The binder covers a surface made mostly of strands on an endodeoxyribonuclease from Sphingobacterium. Here an exposed strand edge runs beside a patch of methionine, alanine and valine, with lysines and polar loops nearby.

Target sequence: MNDSKEIWLPVPNYPNYEVSNQGRVKTLQRTMKSKAGSIAAVNEKIMKGSFSRDGYPIVKISNQLGKKLLKVHRLVAMAFIPNPDNKPQVNHINGVKTDNYTDNLEWVTGKENVTHGYQTDLIKASHGESHYLAKVTDEQVLQIRRMRSEDKLTHQAIADLIGVSRSIVTSILSNKTHRDTL

Starting binder sequence: DDDDDDDDDDMDFTLTIERNGEPKTITITVNPDEGDWEKAREAFIEAFGPENFTPDDVEDFLAMMYFFLFFQ

The predicted pose of the binder on its target:
């Protein structure tokens, strides 16, 4: 089983940082040498970050103009997802705010974002899998959960074996809304 | 439960100094929102020992750390 390769791209306007297609942000290594020959360095480090009040992962990063708190999903989308229509917002397709893989993000307008939120909530609140998750039966949900808990497979590996998108697997494993599939 | 400043976003700052052809290296962890000059000085002295550096070496180290914390 192959996991998707993690790809890193620069954060625009933040030359000491990169963001990955899997929703990670890192500070890059940099060095300075004194006249006396001492070498100082800041080591490369993947950032832990924190959370906004509404549950979005955020990082505090800096450039020559100062420090800013920035939402990770926006950094991923700006680096990896074309936005030719200049849409102002980034939406999580599976509704999981911590799932910042590129295949789970899309540029949207405010109206599109509200509409998606209603459809996602309808799927979660209704009789389960009749809409967005209609590709996954209750038996498959149990199988997905077992493959994660017992076989320790990655979300991508489970997705490949079941035949669904990785974002659907992540939604099932993070949401726990299928109460009858304990 | 401080939501915005107690995470792993500290920086690992490494200094290498060569004496008599032998390099010596320390690493300290610093918060980029703060400088702790006394902590950094103590870490430098502990790592290298007072016989293996000059006062100028310490001040060069602190100046470079200041640059990375405040001018990056």

At the start, binder D12, T14 and T16 pair through their backbones with target N43, A41 and I39, and the binder's second helix lies across target M32 and A40. All structures and effects described here come from computation, not experiment. Each candidate is built on the running best, and its changes carry forward only if it improves on that design.

## Candidate 1

D3T changes a binder loop residue that has no stable contact with the target. The predicted effect is neutral. Threonine finds no partner either, and the starting design remains the running best.

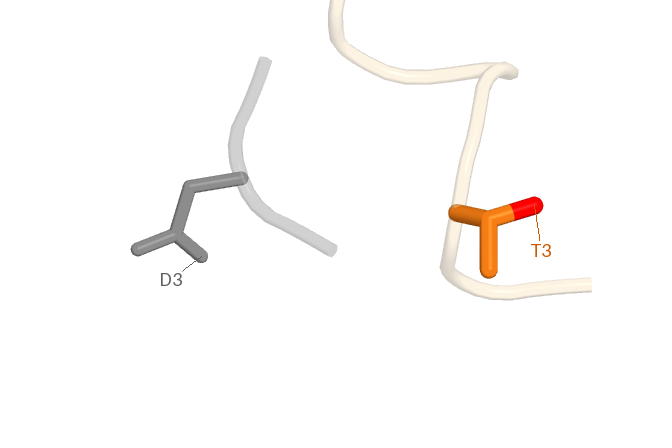
D3T, with the old side chain in gray overlaid on the new in orange; target residues, blue elsewhere, are too distant to appear. Throughout, dashed lines are the polar contacts of just the one model drawn; the discussion ignores those that don't recur across predictions.

## Candidate 2

F13Y/Q72L alters a strand residue resting on target V42 and the terminal glutamine, which hydrogen-bonds to target R30. Affinity is expected to stay about the same. Y13 still meets V42, and the L72 backbone bonds to target N16 and S62, while binder P32 loses its bond to target K67. These gains and losses may cancel.

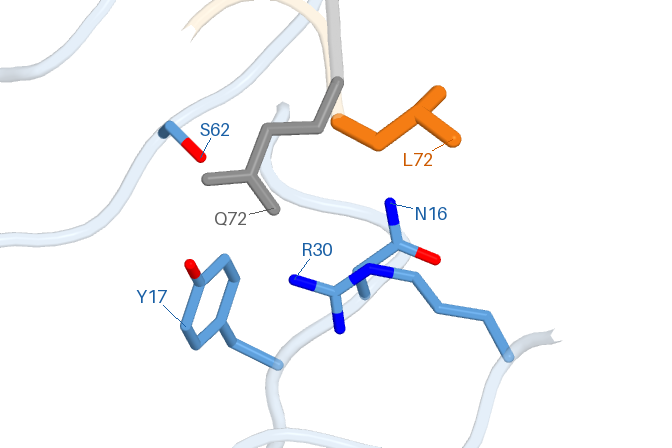
Q72L beside target N16, Y17, R30 and S62.

## Candidate 3

D3E/D4E lengthens two acidic loop residues, neither in steady contact with the target. The prediction is essentially unchanged. Both glutamates remain unengaged, and new contacts elsewhere, including binder F70 against target K67, bring no evident benefit.

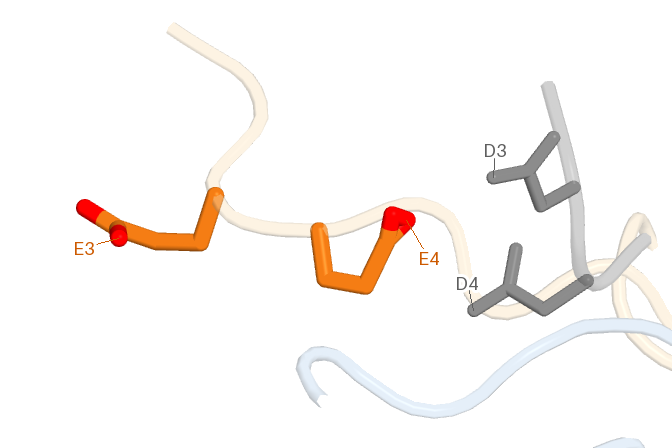
D3E/D4E, with the old binder overlaid on the new pose and no target residue in range.

## Candidate 4

In D12P/L15K/Q72M, the original residues respectively pair with target N43, lean on A40 and bond to R30. The predicted effect is negative. No reliable pose emerges, so the cause is uncertain. Proline lacks the backbone NH used in strand pairing, and lysine puts charge at a nonpolar contact; either could disturb the paired strands.

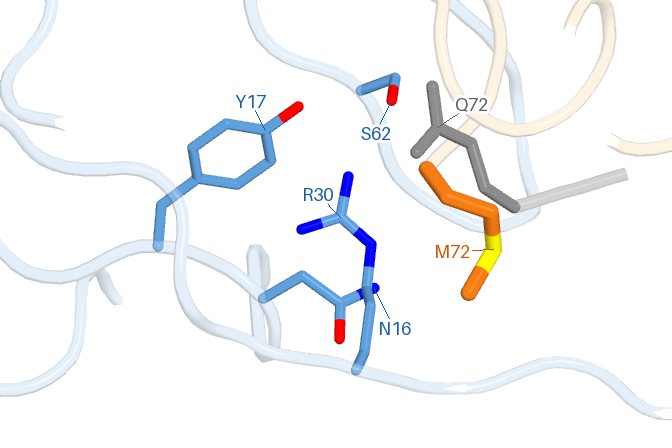
Q72M near target N16, Y17, R30 and S62.

## Candidate 5

F68L replaces a ring on the second helix that lies against target R30, T31, M32, A40 and V42. This change is expected to enhance affinity greatly, and it enters the running best. Leucine keeps those neighbours, adds target A41 and makes a backbone hydrogen bond to R30. Binder L69 and F70 also gain contacts with target S62. The smaller side chain probably lets the helix settle more snugly.

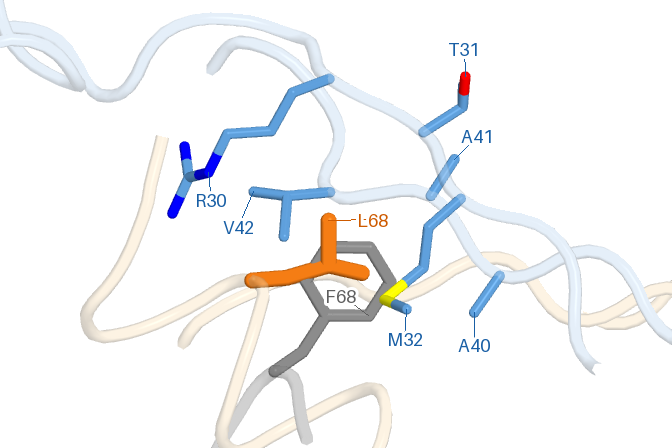
F68L among target R30, T31, M32, A40, A41 and V42.

## Candidate 6

D60E extends a helix residue that only grazes target A36. Predicted affinity holds level, so the change is not kept. Glutamate reaches target S34 and bonds to the backbone of K35, but such polar contacts may do little more than replace those with water.

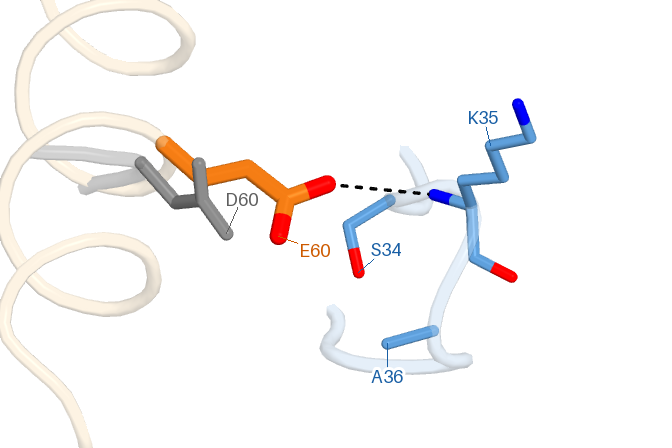
D60E beside target S34, K35 and A36.

## Candidate 7

F13K/M64H replaces the ring on target V42 and a methionine spanning target M32, S34 and A40. The predicted effect is strongly negative, and the binder cannot be placed with confidence. Both changes bring polar groups to largely nonpolar contacts, a plausible cost that cannot be assigned to either alone.

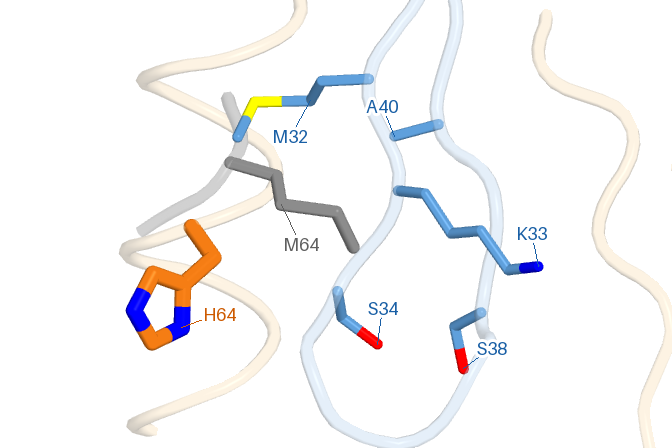
M64H laid onto the earlier pose, with target M32, K33, S34, S38 and A40.

## Candidate 8

L15V/L68F/L69Y changes three leucines: L15 touches target A40, L68 covers the patch around target M32, and the L69 backbone bonds to target S62. No appreciable shift in affinity is predicted, and the leucines stay. V15 only skims the target, while Y69 gains target K67 and the binder's last residues form new contacts. Since F68L alone is so favorable, the accompanying changes may be compensating for its reversal.

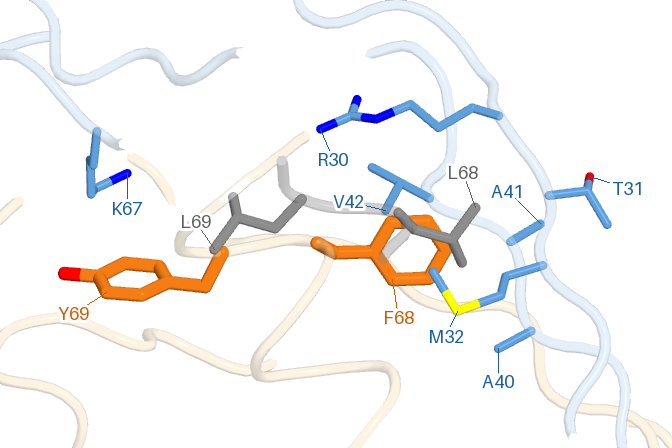
L68F/L69Y with target R30, M32, A40, V42 and K67.

## Candidate 9

D10N/D12K/M64L involves a backbone bond to target K45, the strand pairing with target N43, and the methionine over target M32, S34 and A40. Together they are expected to reduce affinity sharply. Without a dependable pose, the explanation is tentative: branched leucine may fit poorly, or the loss of negative charge may be unwelcome near K45.

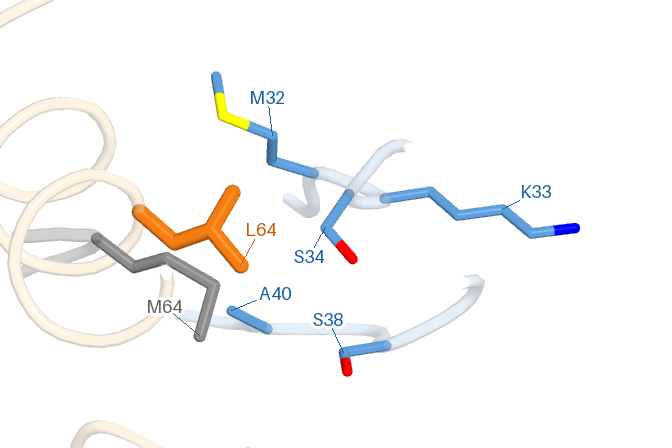
M64L with target M32, K33, S34, S38 and A40.

## Candidate 10

In D9Y/E18N, binder D9 lies against target M47 and K48 and bonds to the backbones of K48 and G49, whereas E18 has no lasting partner. The predicted effect is positive, and both changes carry forward. Y9 hydrogen-bonds to target S50 and rests on K60, while binder F61 and M64 gain target S38. Tyrosine, offering both a hydroxyl and a broad ring, is the likelier contributor, though it is not tested alone.

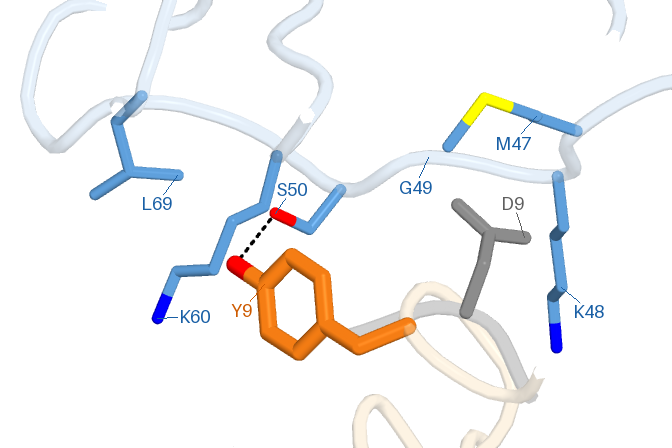
D9Y near target M47, K48, G49, S50 and K60.

## Candidate 11

T14F/D57Y changes a threonine that pairs with target A41 and hydrogen-bonds to N43, plus an unengaged helix residue. This candidate is expected to reduce affinity. F14 keeps the backbone pairing but loses the N43 bond, and Y57 merely brushes target S38. Binder D12 also lets go of N43, suggesting that the bulky ring loosens this end of the strand.

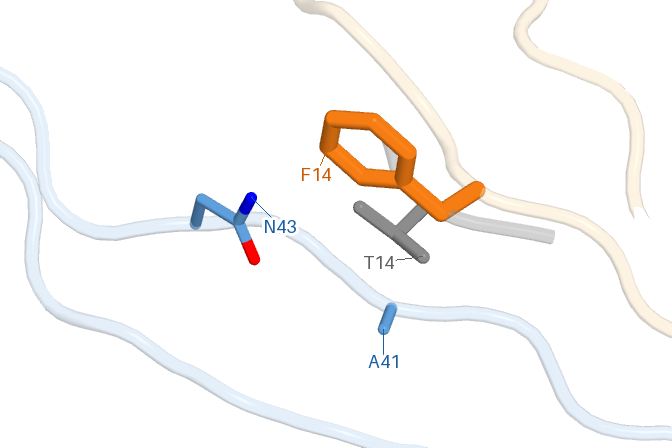
T14F against target A41 and N43.

## Candidate 12

D33N/L69F alters an aspartate salt-bridged to target K60 and K67, and a leucine whose backbone bonds to target S62. A large negative effect is predicted. N33 stays near both lysines and bonds to S62 but cannot form salt bridges, and the F69 backbone switches to target N16. Lost charge pairing is a reasonable explanation, although the larger ring may also displace the helix.

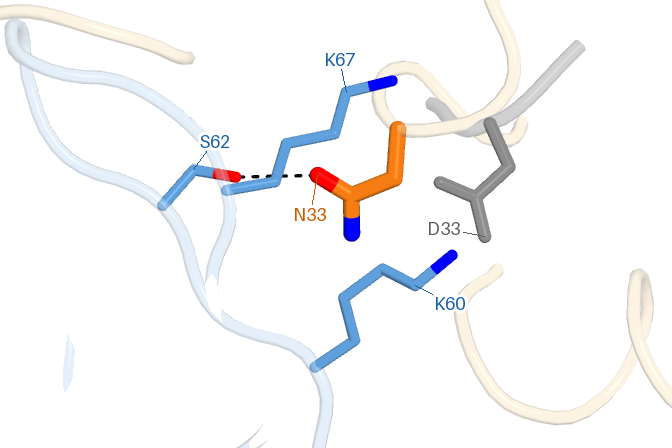
D33N with target K60, S62 and K67.

## Candidate 13

F70N/F71R replaces two rings. F70 nestles against target S62, N63, G66 and K67 and pairs with the Q64 backbone; F71 touches Q64 and bonds through its backbone to target N16. The pair is expected to reduce affinity substantially. Neither new residue holds a steady contact, which suggests that this target loop needs nonpolar bulk against it.

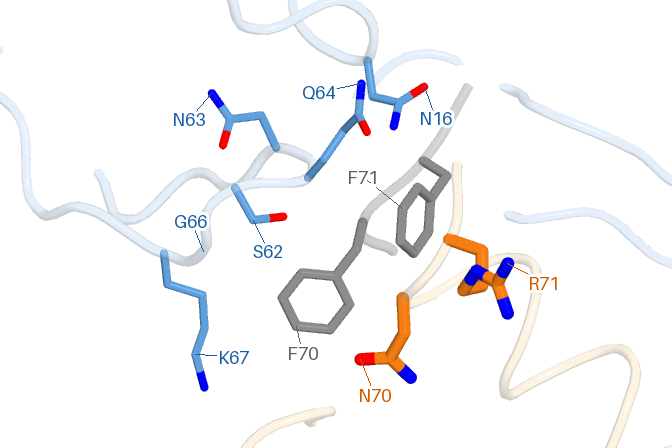
F70N/F71R near target N16, S62, N63, Q64, G66 and K67.

## Candidate 14

D10N/M11E/D60E affects a backbone bond to target K45, packing against target V42, and glancing contact with target S34 and A36. The predicted effect is negative. N10 keeps its bond and E60 meets S34, while E11 leaves V42 to hydrogen-bond with target Y17 and T27. Because D60E alone is neutral earlier, suspicion falls on the other changes, perhaps on the cost of stripping water from E11.

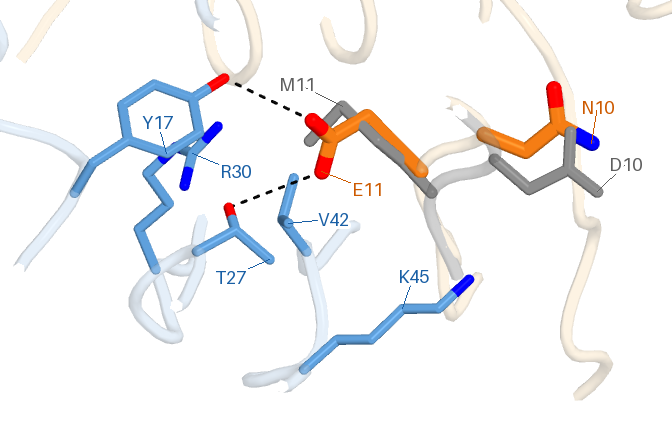
D10N/M11E with target Y17, T27, R30, V42 and K45.

## Candidate 15

I17L/F53L/D60E changes peripheral residues: I17 grazes target S38, F53 has no stable target contact, and D60 skims target S34 and A36. The combination is expected to enhance affinity and becomes the running best. E60 now lies against S34 and hydrogen-bonds to it, while the leucines gain no contacts. Given candidate 6, contacts do not fully explain the gain; the leucines may adjust the binder's own packing.

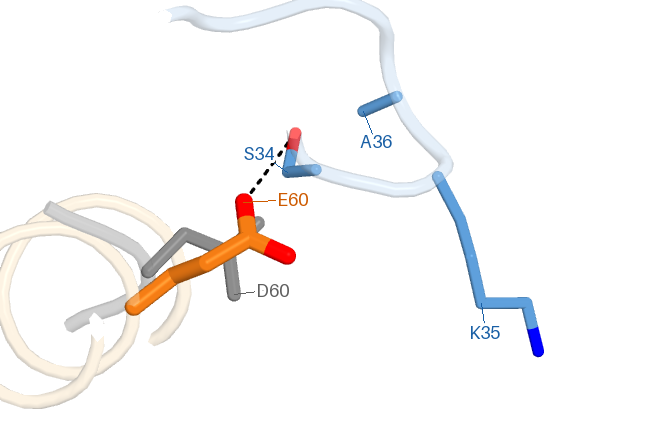
D60E alongside target S34, K35 and A36.

## Candidate 16

In D10E/M11A/F70Y, the outgoing residues respectively brush target K45, rest on V42 and sit against the loop between S62 and K67. The predicted effect is negligible, leaving the running best in place. E10 forms a salt bridge with K45, A11 loses V42, and Y70 preserves most of the loop contacts. The new charge pair may offset the lost packing.

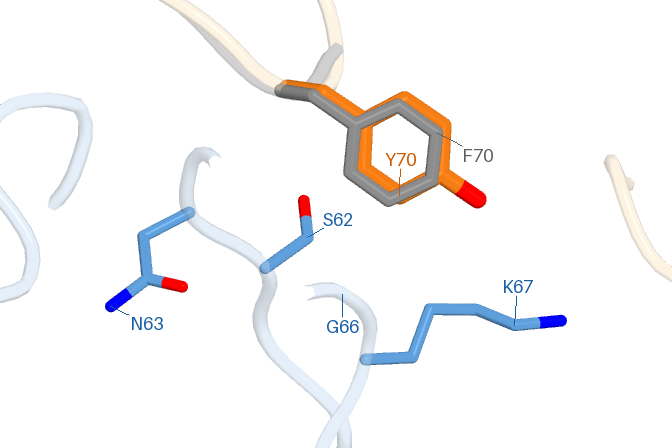
F70Y against target S62, N63, G66 and K67.

## Candidate 17

M64I/F70M replaces the methionine now covering target M32, K33, S34, S38 and A40, and the ring beside target S62 to K67. The effect on predicted affinity is strongly negative. I64 misses K33 and S38, M70 makes no steady contact, and binder L69 and F71 lose their backbone bonds to the target. Shorter reach at 64 and the missing ring at 70 could both contribute.

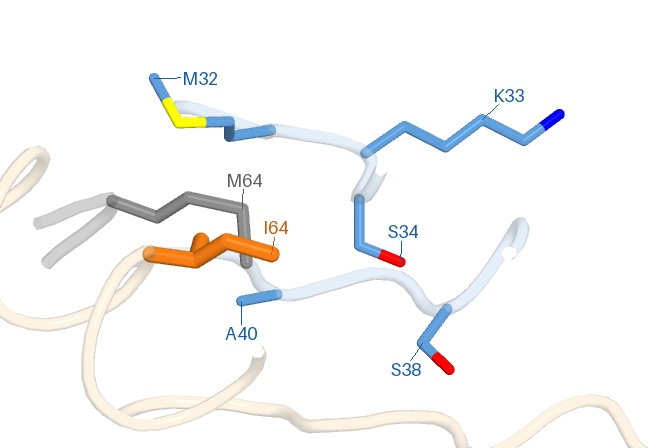
M64I among target M32, K33, S34, S38 and A40.

## Candidate 18

D12V/M64T/F70E changes those same two helix residues, along with an aspartate that pairs with target N43 and now salt-bridges to K45. It is expected to reduce affinity greatly. No trustworthy pose is found, but losing a charge pair and two large nonpolar side chains probably weakens several regions at once.

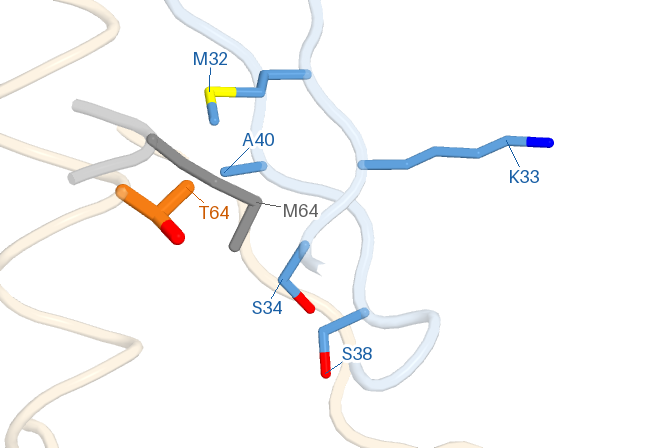
M64T near target M32, K33, S34, S38 and A40.

## The resulting design

The overall best is candidate 15, which carries D9Y/I17L/E18N/F53L/D60E/F68L. Its interface is confidently modelled, and its predicted affinity is far better than that of the start.

Final binder sequence: DDDDDDDDYDMDFTLTLNRNGEPKTITITVNPDEGDWEKAREAFIEAFGPENLTPDDVEEFLAMMYFLLFFQ

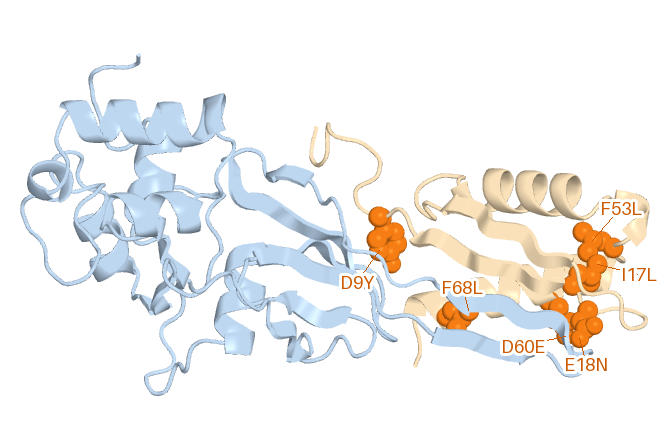
The final complex, with the target pale blue, the binder pale orange and the changed side chains as orange spheres.

The predictions favor a binder that pairs a strand with target I39, A41 and N43 and lays a helix over the adjacent nonpolar patch. Binder D12, T14 and T16 supply the pairing, with nonpolar residues at 13 and 15 covering target V42 and A40. On the helix, leucine at 68 is the only gain traced to a single change. Methionine at 64 and an aromatic ring at 70 also appear preferred: every candidate that removes either fares much worse, though always alongside other changes.

Around this core, the predictions favor an acid at binder position 33 facing target K60 and, as parts of successful combinations, tyrosine at 9 and glutamate at 60. Changes at 3 and 4 make little difference. The combined changes argue against proline in the pairing strand, a bulky ring at 14, charge at 11, 13 or 15, and strongly polar replacements at 64, 70 and 71.